# A minibinder against a group II intron maturase domain

## The starting design

The target was a group II intron maturase-specific domain-containing protein from Pseudomonadota, and the binder was a 67-residue helical minibinder.

Target sequence: MSPCPNGRPDPGARLAAYKRRIRELTSRVGGRGMQEVVARLRSYVNGWRGYFRLAQTPGIWRRLDEWLRHRLRAIQLKQWKHSHRIYQALLKLGAPAPIARRVAAKRLGWWRNSNRHLKYVLTIAYFDKLGVPRLL

Starting design: DDDEDEMSDEEIIEMAWLILAYMYIGEISKKEAKAMMQALLEYAEKSPKVSKETIEWLKRAMKKYGL

The two are predicted to dock like this:
């Protein structure tokens, strides 16, 4: 048990390092960011899993996986550009104009409520199919 | 476990259209769109709030757009 604010028990320091590295690997949001982000995450997470397998707290691994998925949802949302192109695309796809207007306008609501509705679409299975690794 | 996060029929249809639009403009791949639409369909099939008509619409939309 660490009495210091900056104590250095192996689990705490490793958790902070993991989060810091994930933030670095996912900070480069760009046009082809998701596939590249996934590829880099795969190497790091798989290496980390092998190194820290002896950790005795599976709840921490589950929370880290959820935390990573929340970050990836935010990245995915940023890659979904906000533009009038959505409205025109919906019309070209055959959406009725009232629906097209509503969906195009609602994309900002998706941004504000990313965890609320996106978790039902950007699921664990979705990220698994993309090759996003898991600690568990 | 927040009941206010559950999607209505309208929200499912709107989400499906948004996924299709992003695929159409190239912002997500067909692989990504298929995975998202499959997850949406699975959610809809398990939800007591979602009508049978919405589930059938979603299946037809996936078929129509090659997903």
């Amino acid at each position: 048990m660490s009495p210091c604010p900056n104590g250095r028990p192996d689990p705490g320091a490793r958790l902070a390092a993991y989060k810091r590295r994930i933030r670095e690997l996912t900070s480069r949001v760009g046009g082809r960011g998701m596939q590249e982000v996934v590829a880099r995450l795969r190497s790091y997470v798989n290496g980390w899993r092998g190194y820290f397998r002896l950790a005795q707290t599976p709840g921490i691994w589950r929370r880290l996986d959820e935390w990573l998925r929340h970050r990836l949802r935010a990245i995915q949302l940023k890659q979904w550009k906000h533009s009038h192109r959505i409205y025109q695309a919906l019309l070209k796809l055959g959406a009725p104009a009232p629906i097209a207007r509503r969906v195009a306008a609602k994309r900002l609501g998706w941004w504000r409520n990313s965890n609320r509705h996106l978790k039902y679409v950007l699921t664990i299975a979705y990220f698994d199919k993309l090759g996003v690794p898991r600690l568990l | 476990d927040d009941d206010e996060d559950e999607m209505s029929d309208e929200e499912i249809i709107e989400m499906a259209w948004l996924i299709l639009a992003y695929m159409y403009i190239g912002e997500i791949s067909k692989k990504e769109a298929k995975a998202m639409m499959q997850a949406l369909l699975e959610y809809a099939e398990k939800s007591p709030k979602v009508s049978k008509e919405t589930i059938e619409w979603l299946k037809r939309a996936m078929k129509k757009y090659g997903l």

Nothing was measured in a lab; the structures and outcomes were all computed predictions.

The binder's first helix lay across a largely hydrophobic surface, with W17, L18, A21, Y22 and Y24 meeting target residues including W80, I86, L90, L93, V103 and W110. Its second helix covered target Y120, V121 and Y126, and its third reached target L93 through Y65. Acidic residues near its N-terminus paired with target R102, K106 and R116. Each trial mutated the current lead, the best binder so far.

## The first two helices and their flanking loops

Trial 1 logged D to E at position 5, A to T at 35 and A to I at 39. Predicted affinity was about maintained, and the lead stayed. Binder E5 kept the salt bridge to target R116, and I39 met target V121 as alanine had. T35 lost alanine's packing on target Y126, with no evident net cost.

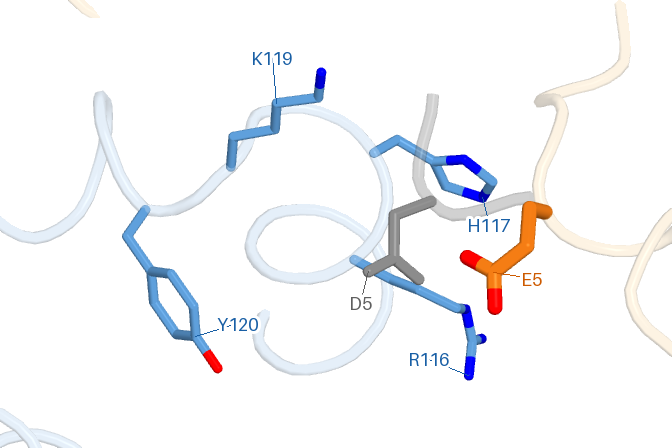
D to E at position 5 near target R116 and K119, with the old side chain gray, the new one orange and target residues blue. In every panel, a dashed line is a polar contact in that particular model; only those that persist from model to model count as bonds in the text.

Trial 2 introduced E to Y at positions 4 and 14 and L to I at 18; the binder was predicted to bind about as before, so none was kept. Binder Y14 traded salt bridges with target R102 and K106 for broader packing and a hydrogen bond to R102, while I18 added target W80. The gains and losses may have cancelled.

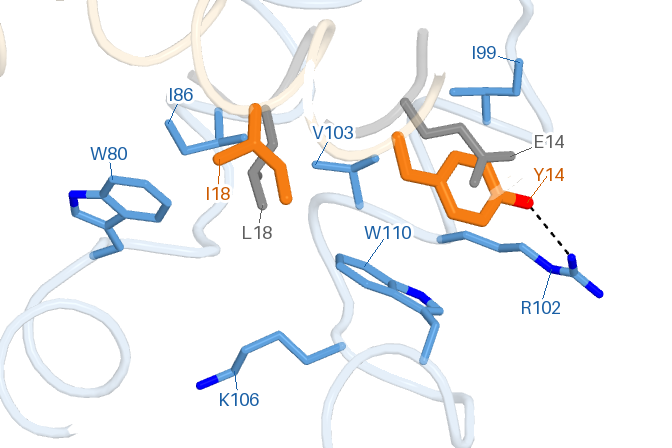
E to Y at position 14 and L to I at 18, near target W80, R102, V103 and W110.

Trial 3 changed W to I at position 17 and E to K at 32. The computed verdict was destabilizing for binding, and both were dropped. Binder W17 had covered target L90, L93, A95 and I99, whereas E32 had only grazed the target. The variant could not be placed reliably, but isoleucine was plausibly too small to span that patch.

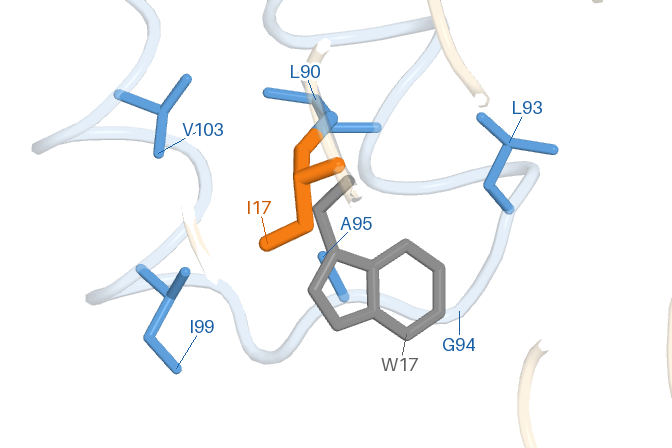
W to I at position 17, among target L90, L93, A95 and I99.

Trial 4 combined Y to Q at position 24 with Y to R at 43. The predicted consequence for complex formation was a large loss, and the lead stood. Binder Y24 had rested on target A89, K92 and L93, and Y43 on target Y120. No dependable pose emerged; losing either ring's flat packing surface could have been responsible.

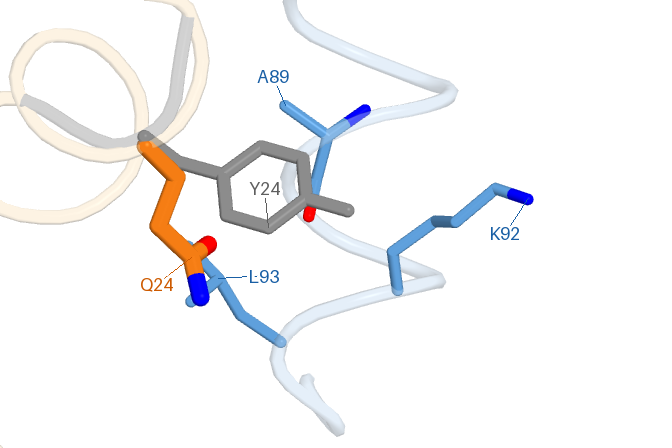
Y to Q at position 24, overlaid on the earlier pose beside target A89, K92 and L93.

## Around the middle of the first helix

Trial 5 carried I to L at position 19 and A to Q at 21. Its modelled association was strongly disfavored relative to the current lead, which remained. Binder A21 had sat against target I86 and L90, while I19 only brushed target V121. The new arrangement was uncertain, but a longer, polar side chain probably suited that hydrophobic spot at 21 poorly.

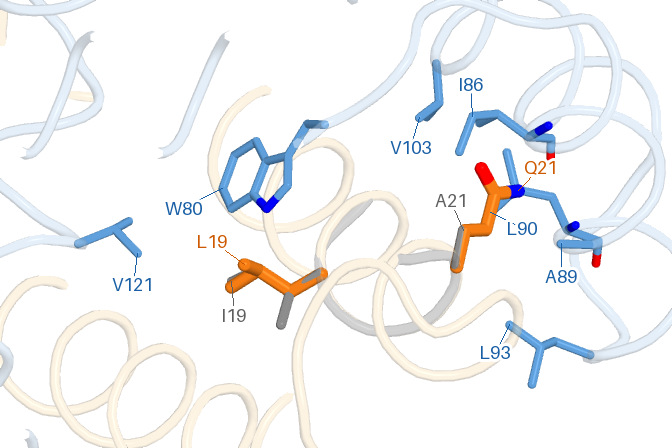
A to Q at position 21 and I to L at 19, overlaid on the earlier pose near target I86, L90 and V121.

Under trial 6, A to E at position 21 and I to T at 28, interaction was predicted to be strongly disfavored, and neither was retained. No trustworthy structure resulted. Glutamate may have forced a charge against target I86 and L90, while threonine offered less nonpolar surface where binder I28 had met target W80.

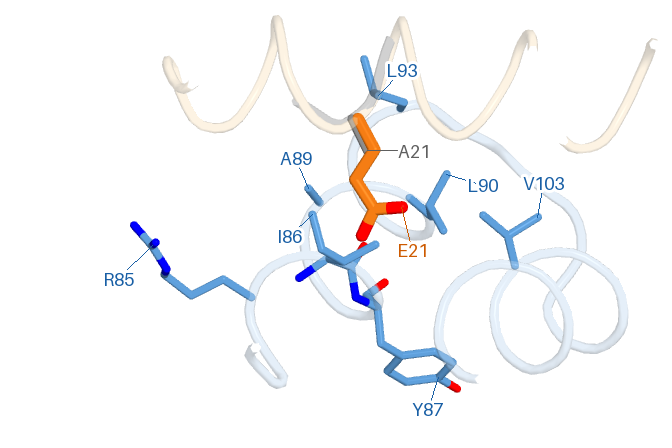
A to E at position 21, overlaid on the earlier pose near target I86 and L90.

Trial 7 logged L to F at position 18 and Y to M at 22. Predicted affinity improved greatly, and this became the current lead. Binder F18 kept leucine's contacts with target V103 and W110 and added W80 and W111, while M22 met target W80 and I86 as tyrosine had. Elsewhere, binder M15 gained target L118, and binder E14 lost its salt bridge to target K106. The phenyl ring probably filled the tryptophan-lined space better, although this trial did not separate the two mutations.

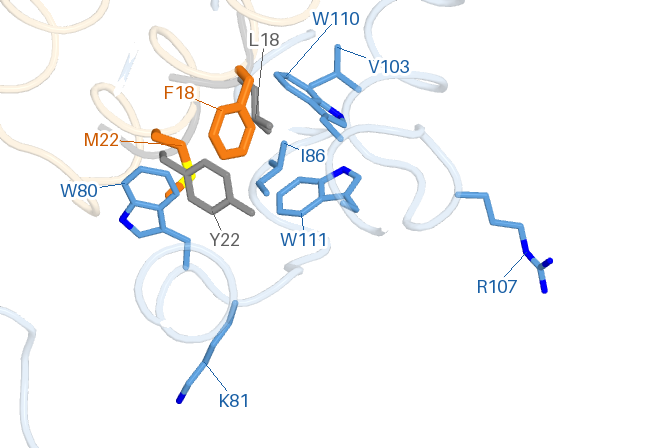
L to F at position 18 and Y to M at 22, among target W80, I86, W110 and W111.

## Along the first helix and into the second

Trial 8 introduced M to I at position 7, E to P at 10 and W to F at 17; the binder was expected to bind far less readily and was set aside. Binder F17 kept target L90 and A95 but lost L93, P96 and I99. Position 7 lost target H117, and position 10 its salt bridge to target R102. The smaller ring likely left hydrophobic surface uncovered, and proline may also have disturbed the helix.

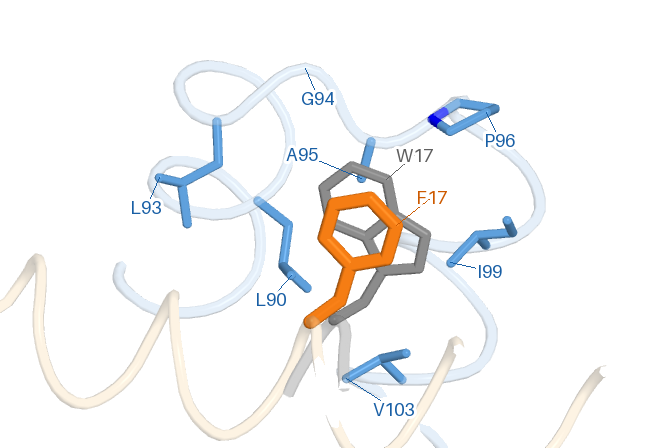
W to F at position 17, among target L90, L93, A95, P96 and I99.

Trial 9 changed E to Y at position 10, I to K at 28 and A to I at 39. The computed verdict was strongly destabilizing for binding, so the lead held. Binder E10 had paired with target R102, and I28 had leaned on target W80; the new contacts could not be established. Since I39 had been tolerated in trial 1, the other mutations were likelier causes, perhaps through placing a charge at hydrophobic position 28.

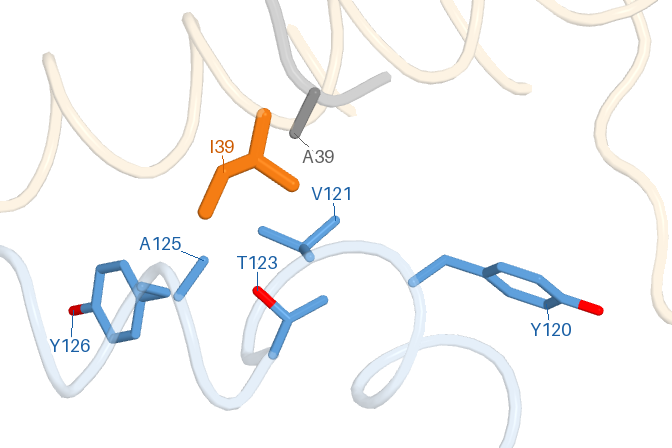
A to I at position 39, near target Y120, V121 and T123.

Trial 10 combined A to I at position 21 with Y to E at 24. The predicted consequence was a large loss in complex formation, and both were discarded. The variant had no reliable placement. Isoleucine, though nonpolar, may have crowded target L90 where alanine had fitted, and glutamate lacked the ring that had covered target A89, K92 and L93.

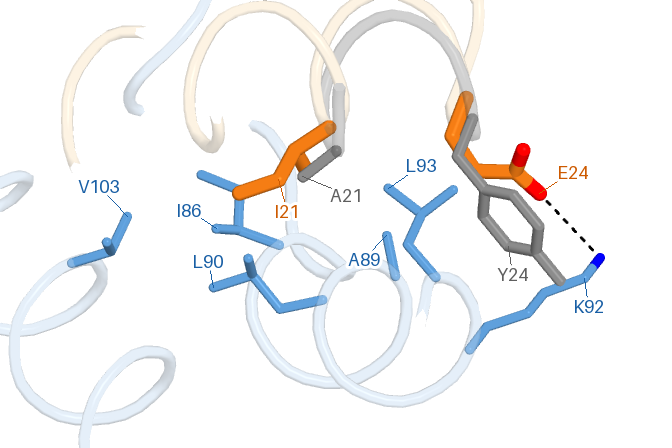
A to I at position 21 and Y to E at 24, near target A89, L90, K92 and L93.

Trial 11 carried F to L at position 18 and I to V at 19. Its modelled association was disfavored relative to the current lead, which was kept. Binder L18 picked up target I86 but lost W80 and W111, while position 19 still only skimmed target V121. With M22 still present, this supported a role for the phenyl ring, though valine could have contributed.

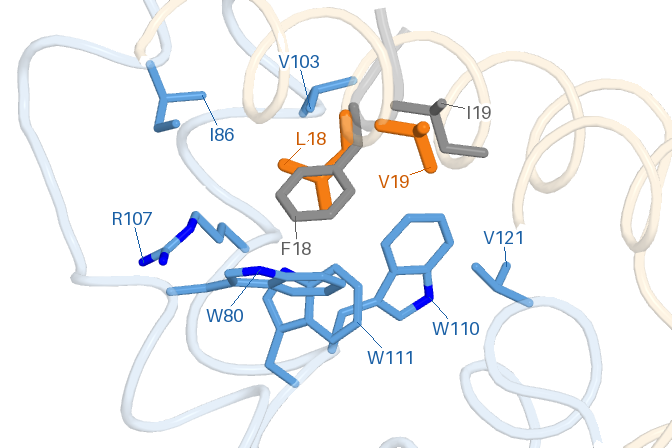
F to L at position 18 and I to V at 19, near target W80, W110, W111 and V121.

## Across the three helices

Under trial 12, E to D at position 11, M to R at 36 and Y to L at 65, interaction was predicted to be strongly disfavored, and the lead was unchanged. Binder M36 had nestled against target W80, V121 and L122, while E11 had met target H117 and Y65 target L93. Burying arginine's charge seemed the likeliest problem, but there was no credible pose to check.

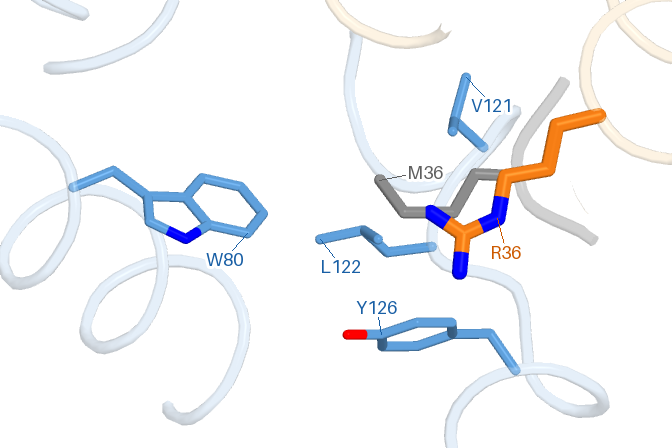
M to R at position 36, among target W80, V121, L122 and Y126.

Trial 13 logged I to L at position 25, A to L at 35 and Y to H at 65. Predicted affinity improved, and all three entered the current lead. Binder L25 lost a backbone hydrogen bond to target R85 but extended its packing from R85 to I86 and A89. Binder L35 reached target Y126 and K129, where the lead's alanine had made no stable contact. H65 gave up tyrosine's hydrogen bond and most of its contact with target L93. The added hydrophobic packing plausibly outweighed those losses.

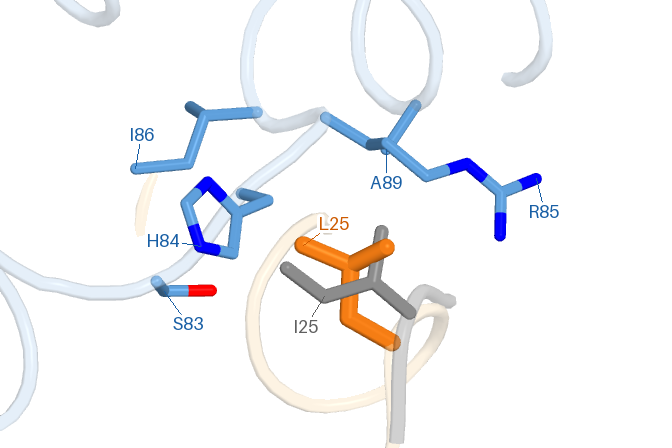
I to L at position 25, beside target R85, I86 and A89.

## The first helix and its charged borders

Trial 14 introduced E to Q at position 10 and E to K at 27; the binder was predicted to bind much as before, and neither was adopted. Binder Q10 lost the salt bridge to target R102, while K27 settled against target S83, which glutamate had only grazed. That bridge may have mattered little, or the new contact may have compensated.

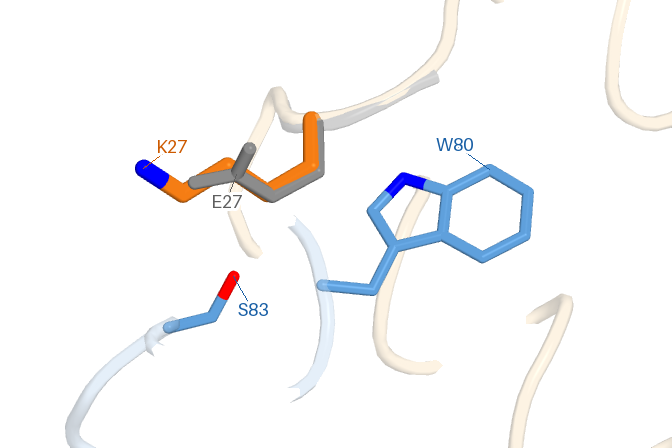
E to K at position 27, near target W80 and S83.

Trial 15 changed E to R at position 4, F to M at 18 and L to H at 25. The computed verdict was strongly destabilizing for binding, and all were dropped. With the geometry uncertain, any could have contributed. Arginine brought positive charge where binder E4 had made a backbone hydrogen bond to target R116, methionine removed the ring among the target's tryptophans, and histidine added polarity beside target I86 and A89.

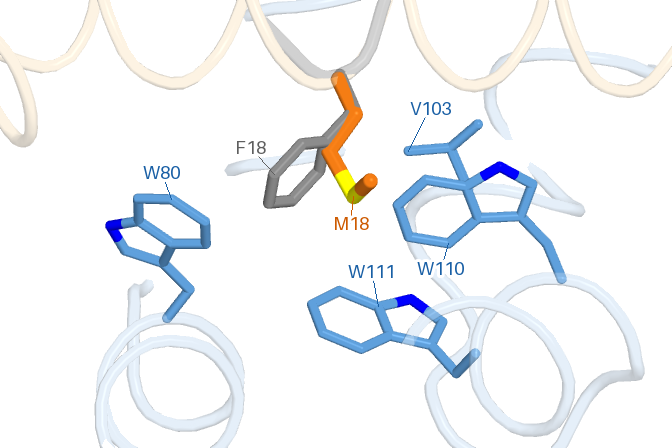
F to M at position 18, overlaid on the earlier pose among target W80, V103, W110 and W111.

Trial 16 combined E to L at position 11 with I to K at 13. The predicted consequence for complex formation was a large loss, and the lead stayed. Binder E11 had lain against target H117, and I13 had scarcely reached target I99. The variant could not be positioned with confidence, and these modest contacts did not explain the result.

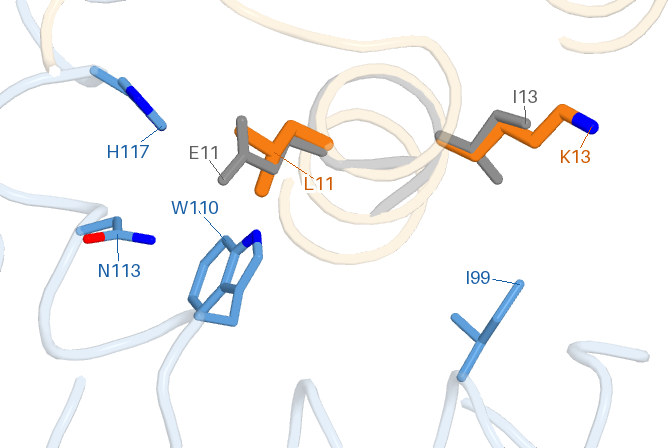
E to L at position 11 and I to K at 13, overlaid on the earlier pose near target I99 and H117.

## The whole interface

The best design came from trial 13. It carried F18, M22, L25, L35 and H65, and its predicted binding was far better than the start's, with a confidently modelled interface.

Final design: DDDEDEMSDEEIIEMAWFILAMMYLGEISKKEAKLMMQALLEYAEKSPKVSKETIEWLKRAMKKHGL

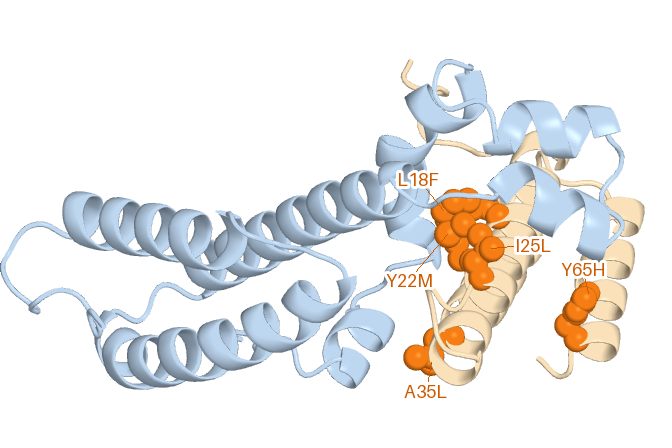
The final complex, with the target pale blue, the binder pale orange and side chains that differ from the start as orange spheres.

Because mutations always came in groups, preferences at single positions remained inferences. The predictions favored an aromatic face on the binder's first helix: tryptophan at 17 over target L90, L93 and I99, phenylalanine at 18 among target W80, W110 and W111, and tyrosine at 24 against target A89, K92 and L93. Between these, they favored a small alanine at 21 against target L90.

Around that center, they favored nonpolar side chains at binder positions 22, 25, 28, 35 and 36, with tyrosine retained at 43. Acidic residues faced target R102, R116 and K119, although some salt bridges were lost without a net penalty. The mutations to avoid, by these predictions, were shrinking 17, enlarging 21, removing the ring at 18 or 24, and putting polar or charged side chains at 25, 28 or 36.